User: My target is an SCP2 domain-containing protein from an unclassified Nocardioides, and I have a 78-residue minibinder against it.

Target sequence: MSFFANAAEVDCYVGGVLRLAAIDPCLGPQLAEASLNLRLVCSDPPACLTVGLFDPVAVGLSDDPMTVDVELACEADFLDGYFRGRHNLVEALARGEVVARGRVSKVLKLIPVIEQTFPYYRRIIAVKDRAAFTAPGAPS

Starting binder: SKVENFAVEVLSEFDKDSGDLMVEILVSAVKKVATPKQIRRIIKKGEELIAKFKAMPGQEARVAILNKALAEMRKLRQ

Predicted structure:
Amino acid sequence: MSFFANAAEVDCYVGGVLRLAAIDPCLGPQLAEASLNLRLVCSDPPACLTVGLFDPVAVGLSDDPMTVDVELACEADFLDGYFRGRHNLVEALARGEVVARGRVSKVLKLIPVIEQTFPYYRRIIAVKDRAAFTAPGAPS
Amino acid sequence: SKVENFAVEVLSEFDKDSGDLMVEILVSAVKKVATPKQIRRIIKKGEELIAKFKAMPGQEARVAILNKALAEMRKLRQ
Repeated sequence: MSFFANAAEVDCYVGGVLRLAAIDPCLGPQLAEASLNLRLVCSDPPACLTVGLFDPVAVGLSDDPMTVDVELACEADFLDGYFRGRHNLVEALARGEVVARGRVSKVLKLIPVIEQTFPYYRRIIAVKDRAAFTAPGAPS
Repeated sequence: SKVENFAVEVLSEFDKDSGDLMVEILVSAVKKVATPKQIRRIIKKGEELIAKFKAMPGQEARVAILNKALAEMRKLRQ
């Protein structure tokens, strides 16, 4: 079973960590230095996040067909595992677990900055983990 | 193969602003994912890219970073 129930959850947690990083006085400027638009497309559940790495950084669900610099496609479970620090993005790209379209090297430059968000993600996703642990009949 | 296509695409995107970190990231992924045969093919395609850019004016920094990446990949041969 997939970890996220719907696109709103993907936006809440994956979009949420990126929005939190955007207001961080250290990480926000580093994200904005990328000067690119990114689309994260996932499945199970289907969700599409647009990430504008400009000043200001903007993140949200979007079905806008706008041209982006890079599109990354993967299963939603990969996004959860990645932000928990369980996956190496470059290896996943090399194996085809994540499919990139566009200027993939620009995303690779961001990896060290994005990895600094992992502690924040673990804190915010703990809310969902605790809710699942206490929910009647739900696996945890 | 997927790893060959990925690695060649990243190498083709290298430019004067690509630094040692980009080389390290790419080489680390190639080391973990690619077979020795795939590494040899990636190196061959990288050499073709270098030859292309050497024939062009103003590409010396790109050629230098590509040579650095291939030198690291050659160390991975078994």

Where does the binder sit?

Expert: The target's site combines a helical patch from V90 to R95, loop residues G96, G102 and R103, and a helical stretch from V104 to P112. The binder meets it mainly with helices 1 and 2. All structures and outcomes here are computed predictions about that interface, not measurements. Each round compares a change with the parent, the best design so far.

User: My colleague thinks V33F makes the binder hold the target more poorly. Is that true?

Expert: Yes, predicted binding is far weaker. V33, on binder helix 2, rests against the target's E91, A94 and R95. With phenylalanine, the binder cannot be placed reliably, perhaps because the ring is too bulky for that spot. The parent stays.

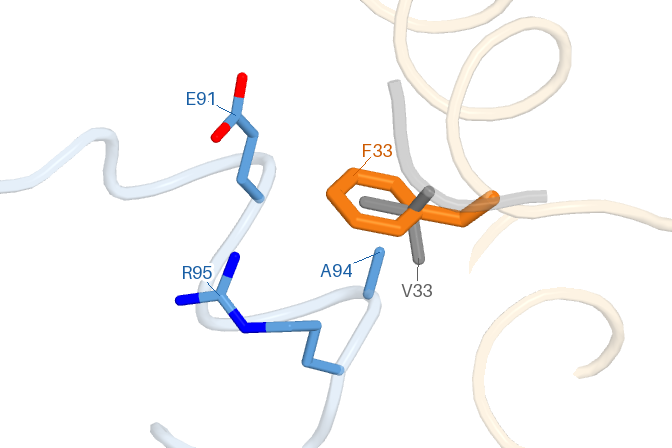
V33F beside E91, A94 and R95, with the old side chain in gray, the new one in orange and the target's residues in blue. Dashes in these pictures mark polar contacts in a single prediction; the text follows the consensus of the predictions, so the two can differ.

User: Say we put in V10M. Gain, loss, or no real change?

Expert: A large predicted loss, so V10 stays. This helix 1 valine touches the target's L108, and methionine leaves no dependable bound arrangement. Both are hydrophobic, so length or shape is the likely problem.

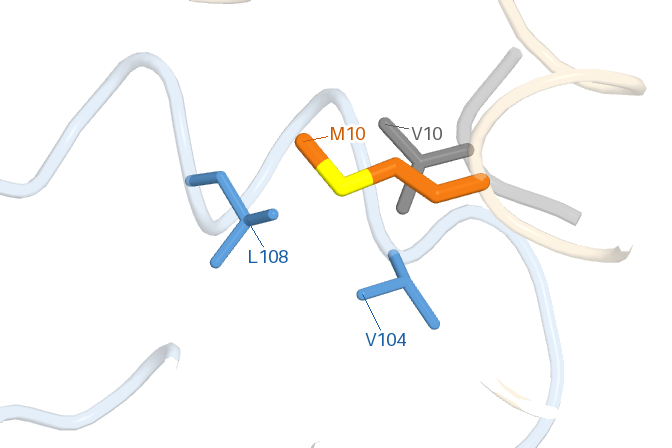
V10M near target V104 and L108.

User: Does V33M bind less well than the parent?

Expert: No, about as well in the prediction. Methionine keeps valine's contacts with the target's E91, A94 and R95, and binder I25 picks up target L108. A flexible chain may adapt here where a ring cannot, but it brings no advantage and is not kept.

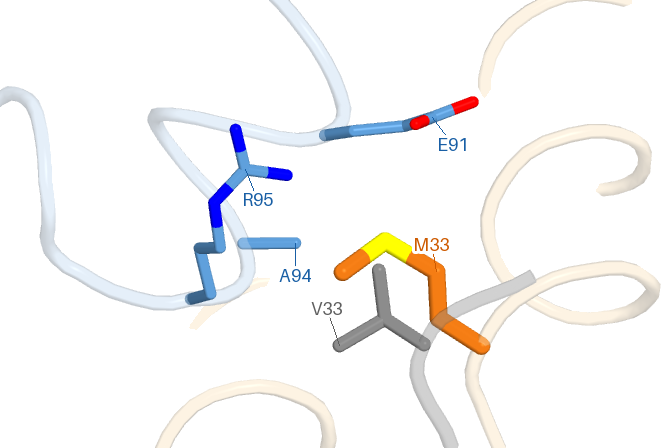
V33M beside target E91, A94 and R95.

User: Briefly: E13Q and binding?

Expert: It improves predicted binding and joins the parent. E13, on binder helix 1, lies against the target's R103 and S105, hydrogen bonding to S105 and to the backbone of V104 and S105. Glutamine keeps all this and adds a bond to the target's G102 backbone. The likely reason is that its amide can donate a hydrogen bond to a carbonyl, which charged glutamate cannot.

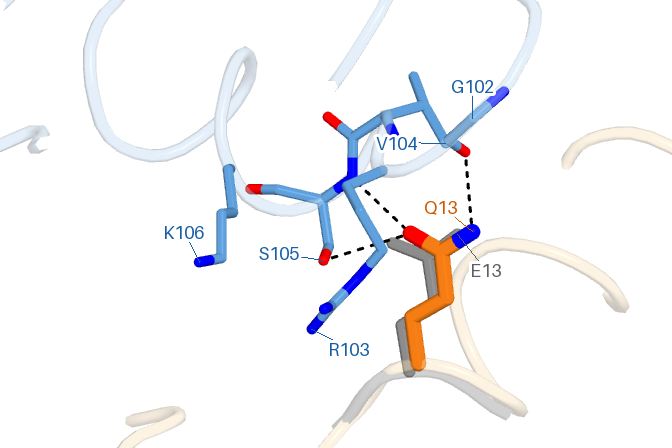
E13Q among target G102, R103, V104 and S105.

User: My colleague expects I25Q to weaken binding. Do you agree?

Expert: No, it is predicted to bind far more strongly, and it is carried forward. I25, on binder helix 2, sits against the target's V90, whereas glutamine only grazes V90, L108 and I111. Those contacts don't explain so large a gain. Possibly isoleucine, which branches close to the backbone, fits awkwardly here.

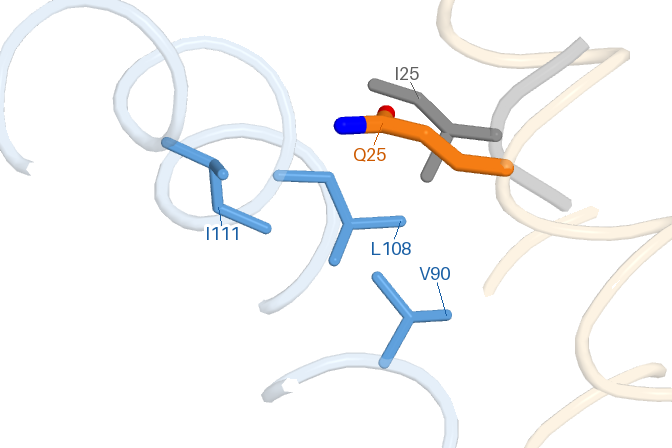
I25Q near target V90, L108 and I111.

User: Suppose we make R77L. Gain, loss, or neither?

Expert: No real change is predicted, and R77 stays. The position is on binder helix 4, where neither side chain makes lasting contact with the target.

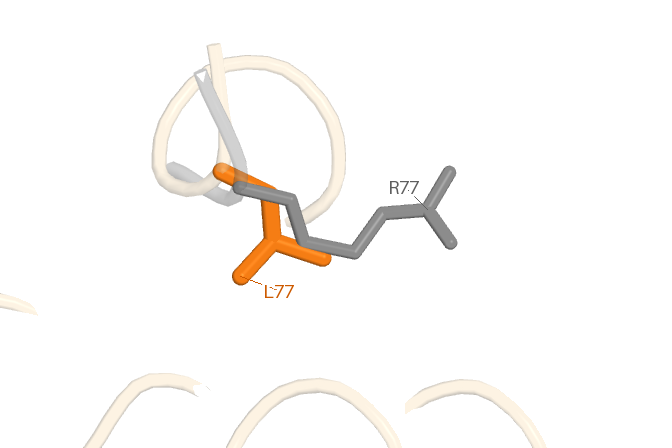
R77L, with no target residue near enough to draw.

User: Is L21N a weaker binder than the parent?

Expert: No, it is modelled to bind about as well. L21, on binder helix 2, leans on the target's P112, which asparagine hardly reaches. Meanwhile binder Q25 settles against target V90 and I111, which may compensate. The parent keeps leucine.

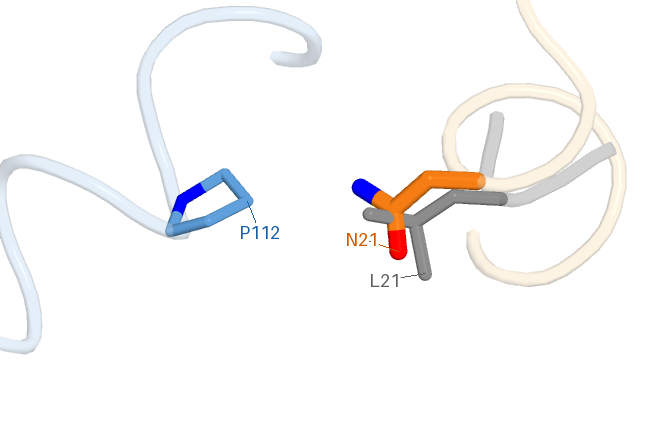
L21N next to target P112.

User: In short, what does F6I do?

Expert: It severely impairs predicted binding and is dropped. F6, on binder helix 1, spans the target's V90, L93 and A94. Isoleucine reaches only L93, and the binder shifts. Its V3 loses a backbone hydrogen bond with target A94, and its Q13 lets go of target G102 and R103. New contacts from binder K2, V10 and L21 to target A94, V90 and E115, respectively, don't make up for that. The broad ring seems to hold the helix in position.

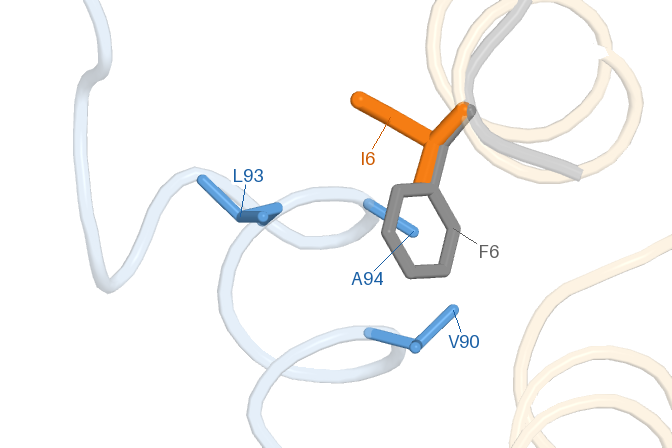
F6I near target V90, L93 and A94, with the old binder laid onto the new pose.

User: Is V33L worse than the parent, as my colleague suspects?

Expert: Yes, far worse by prediction, so valine stays. In this parent, binder V33 touches the target's A94 and R95, while leucine touches E91 and A94. Binder Q25 gains target V90, but binder V3 stops nestling against A94. The larger side chain may disturb the fit of the neighbouring helix.

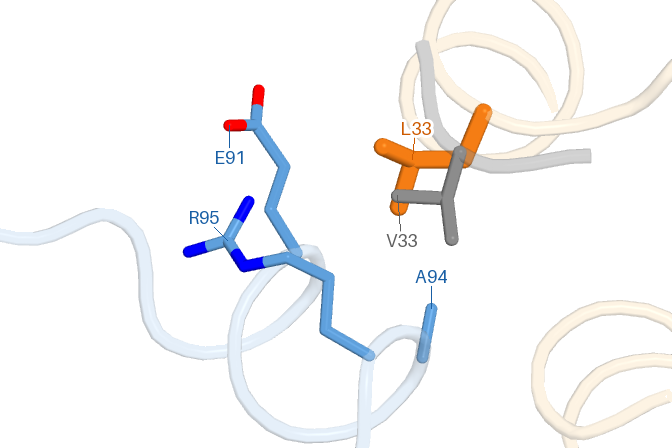
V33L beside target E91, A94 and R95.

User: Say we engineer in F6A. Gain, loss, or no real change?

Expert: A large computed loss, and F6 remains. No convincing complex emerges, presumably because alanine's methyl group cannot cover the hydrophobic surface of the target's V90, L93 and A94 as the ring does.

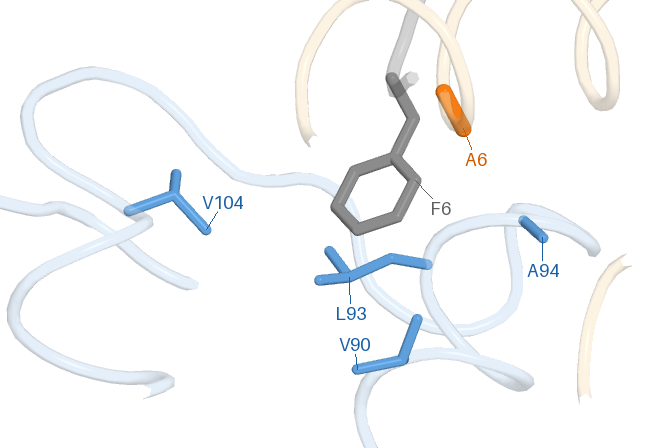
F6A near target V90, L93, A94 and V104.

User: Does Q13R bind less well than the parent?

Expert: Yes, it is expected to bind far less well and is set aside. Glutamine bonds to the target's backbone at G102, V104 and S105, while the arginine variant has no trustworthy placement. Arginine is longer and its side chain cannot accept hydrogen bonds, and its charge may also sit poorly beside target R103.

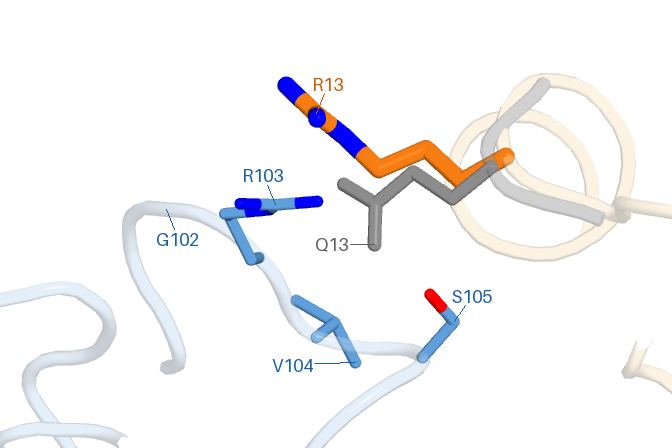
Q13R among target G102, R103, V104 and S105.

User: Briefly: V33M on the present parent?

Expert: It greatly impairs predicted binding, so V33 stays. Methionine touches the target's E91 as well as A94 and R95, but binder V3, M22 and A29 lose their close fit with target A94, L108 and V90, respectively. The same change is neutral before E13Q and I25Q, which suggests that the improved interface has less room for extra bulk.

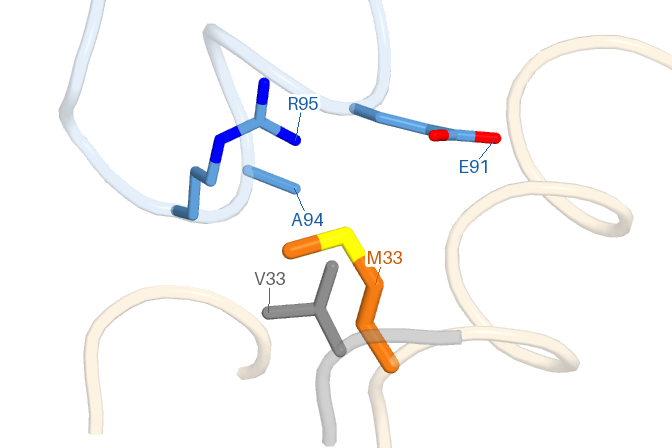
V33M with target E91, A94 and R95.

User: My colleague thinks Q25W binds more poorly. What is your opinion?

Expert: The prediction agrees, by a wide margin. Binder Q25 only brushes the target's V90, L108 and I111, while tryptophan presses against L108, I111 and P112. More contact does not help here, and the contacts alone don't say why, though the rigid ring may be too large. Glutamine stays.

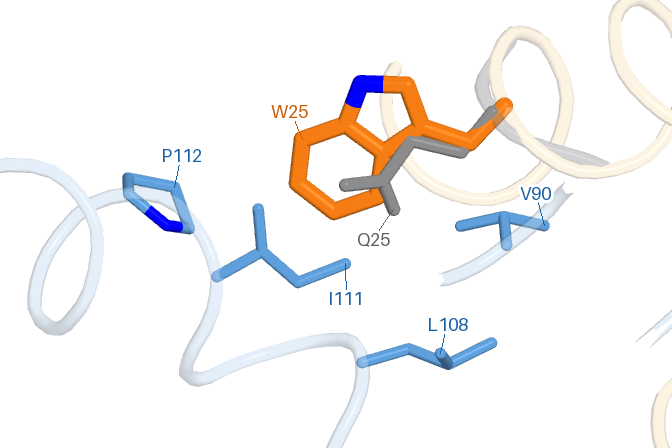
Q25W near target V90, L108, I111 and P112.

User: If we introduce V3M, is that a gain, a loss, or neither?

Expert: A large predicted loss, so it is not kept. At this position early in binder helix 1, both residues touch the target's A94 and share a backbone-to-backbone hydrogen bond with it. The contacts leave the loss unexplained.

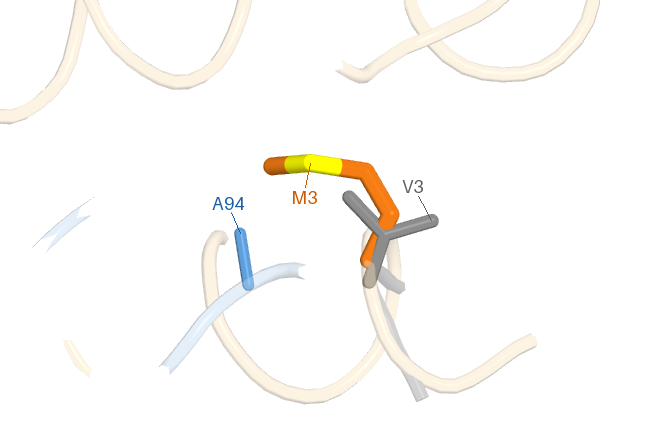
V3M next to target A94.

User: Does V3F hold the target less well than the parent?

Expert: Yes, far less well as modelled. Valine sits close to the target's A94, but with phenylalanine the binder finds no reliable seat. Together with V3M, this suggests that a small side chain suits a place where the backbones come so close. V3 stays.

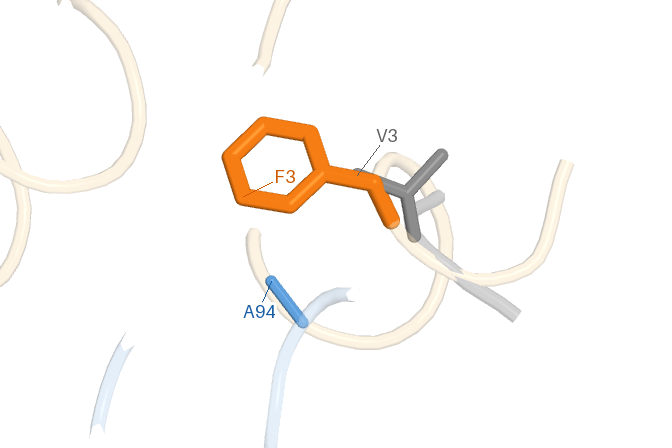
V3F next to target A94.

User: Q13N and binding?

Expert: It sharply impairs predicted binding and is dropped. Glutamine's bonds to the target's backbone disappear, leaving a bond from the binder's own backbone to target S105. Binder V10 also loses target L108, and binder M22 loses target S105 and K109, although binder K2, L21 and Q25 gain contacts. Asparagine has the same amide on a chain one carbon shorter, so reach appears to matter.

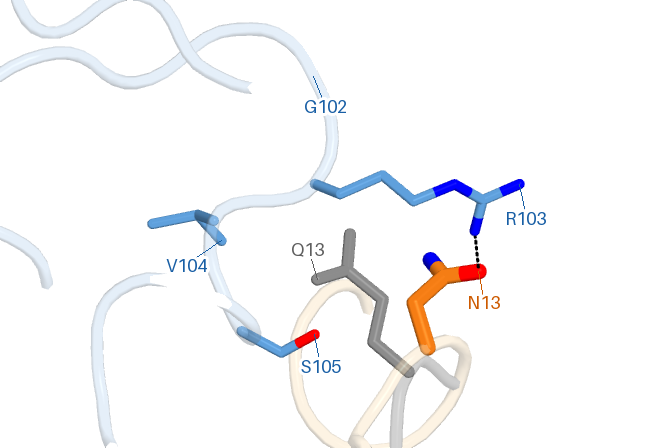
Q13N among target G102, R103, V104 and S105.

User: My colleague believes G19N weakens binding. Is that so?

Expert: No, predicted binding is stronger, and this becomes the parent. G19, in the loop before binder helix 2, has no persistent target contact, while asparagine just reaches the target's K109. Binder E9 gains target V104, and binder V10 loses target L108. So light a touch hardly explains the gain, but replacing flexible glycine may steady the loop.

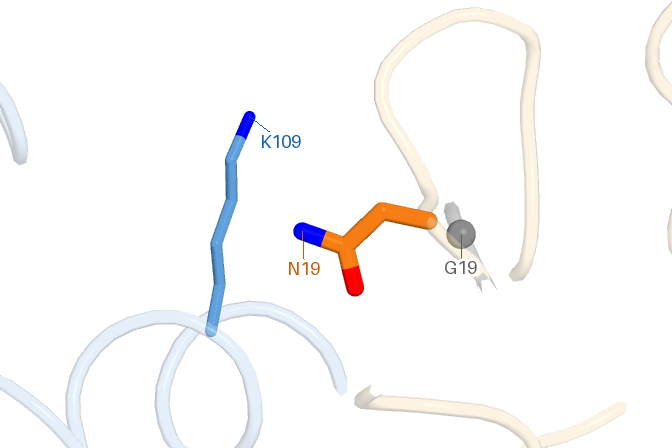
G19N near target K109.

User: Say we make Q25L. Gain, loss, or no real change?

Expert: No real change in computed binding, so Q25 stays. In this parent, it hydrogen bonds to the backbone of the target's L108, and leucine trades that for hydrophobic contact with I111. Binder K2 gains target R95, while binder K32 loses its salt bridge to target E91. Since leucine does as well, the gain from I25Q may owe more to shape than to polarity.

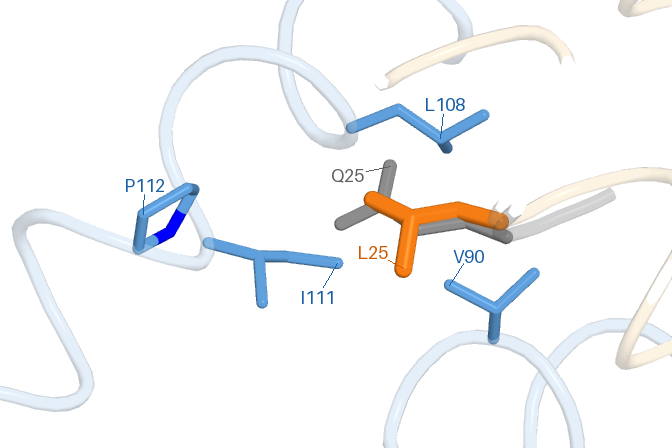
Q25L near target V90, L108, I111 and P112.

User: Does Q13H bind less well than the parent?

Expert: Yes, far less well in the prediction, and glutamine stays. Histidine only skims the target's G102 and S105, without glutamine's hydrogen bonds. Binder E9 loses target V104, though binder K2 gains target R95. Histidine can both donate and accept, but its ring probably cannot put those atoms where this backbone needs them.

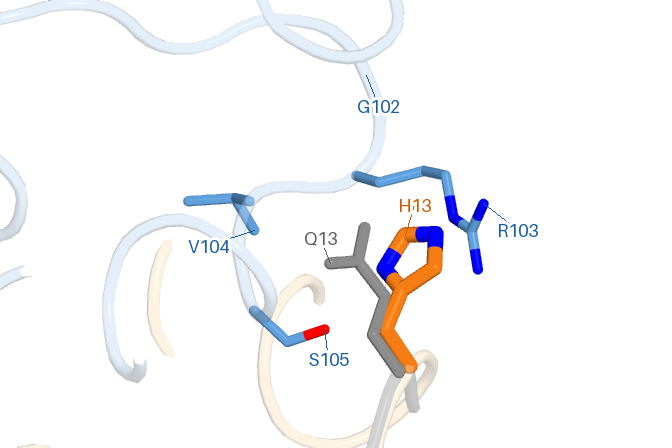
Q13H among target G102, R103, V104 and S105.

User: Which design ranks best overall?

Expert: The one carrying E13Q, I25Q and G19N. It is predicted to bind far better than the start, with a confidently modelled interface.

Its sequence: SKVENFAVEVLSQFDKDSNDLMVEQLVSAVKKVATPKQIRRIIKKGEELIAKFKAMPGQEARVAILNKALAEMRKLRQ

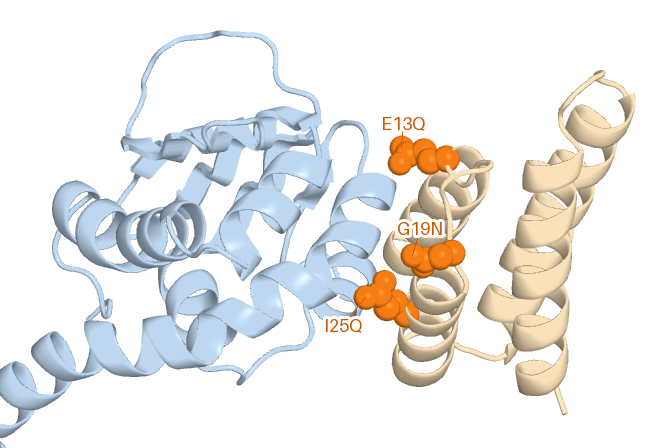
The whole final complex, with the target in pale blue, the binder in pale orange and the side chains changed by E13Q, G19N and I25Q as orange spheres.

User: What does this target want from a binder?

Expert: On binder helix 1, the predictions favor phenylalanine at 6, covering the target's V90, L93 and A94, and glutamine at 13, whose amide reaches the target's backbone at G102, V104 and S105. They favor compact valines at binder positions 3, 10 and 33, with V3 and V33 both meeting target A94.

Binder position 25 does best with glutamine or leucine, and loop position 19 prefers asparagine to glycine. Around these, binder M22 lies along target S105, L108 and K109, binder A29 meets target V90 and E91, and binder K32 forms a salt bridge with that same E91. Binder E9 touches target V104, and the backbone of binder D17 bonds to target K109. None of these supporting positions is varied, so their preferences remain open. The changes at binder 21 and 77 make little difference.

The predictions argue against enlarging the valines, shrinking F6, putting isoleucine or tryptophan at 25, or replacing Q13 with a charged, shorter or ring-bearing side chain. They also suggest judging each change on the current parent, since one tolerated in an earlier design can be costly in a better one.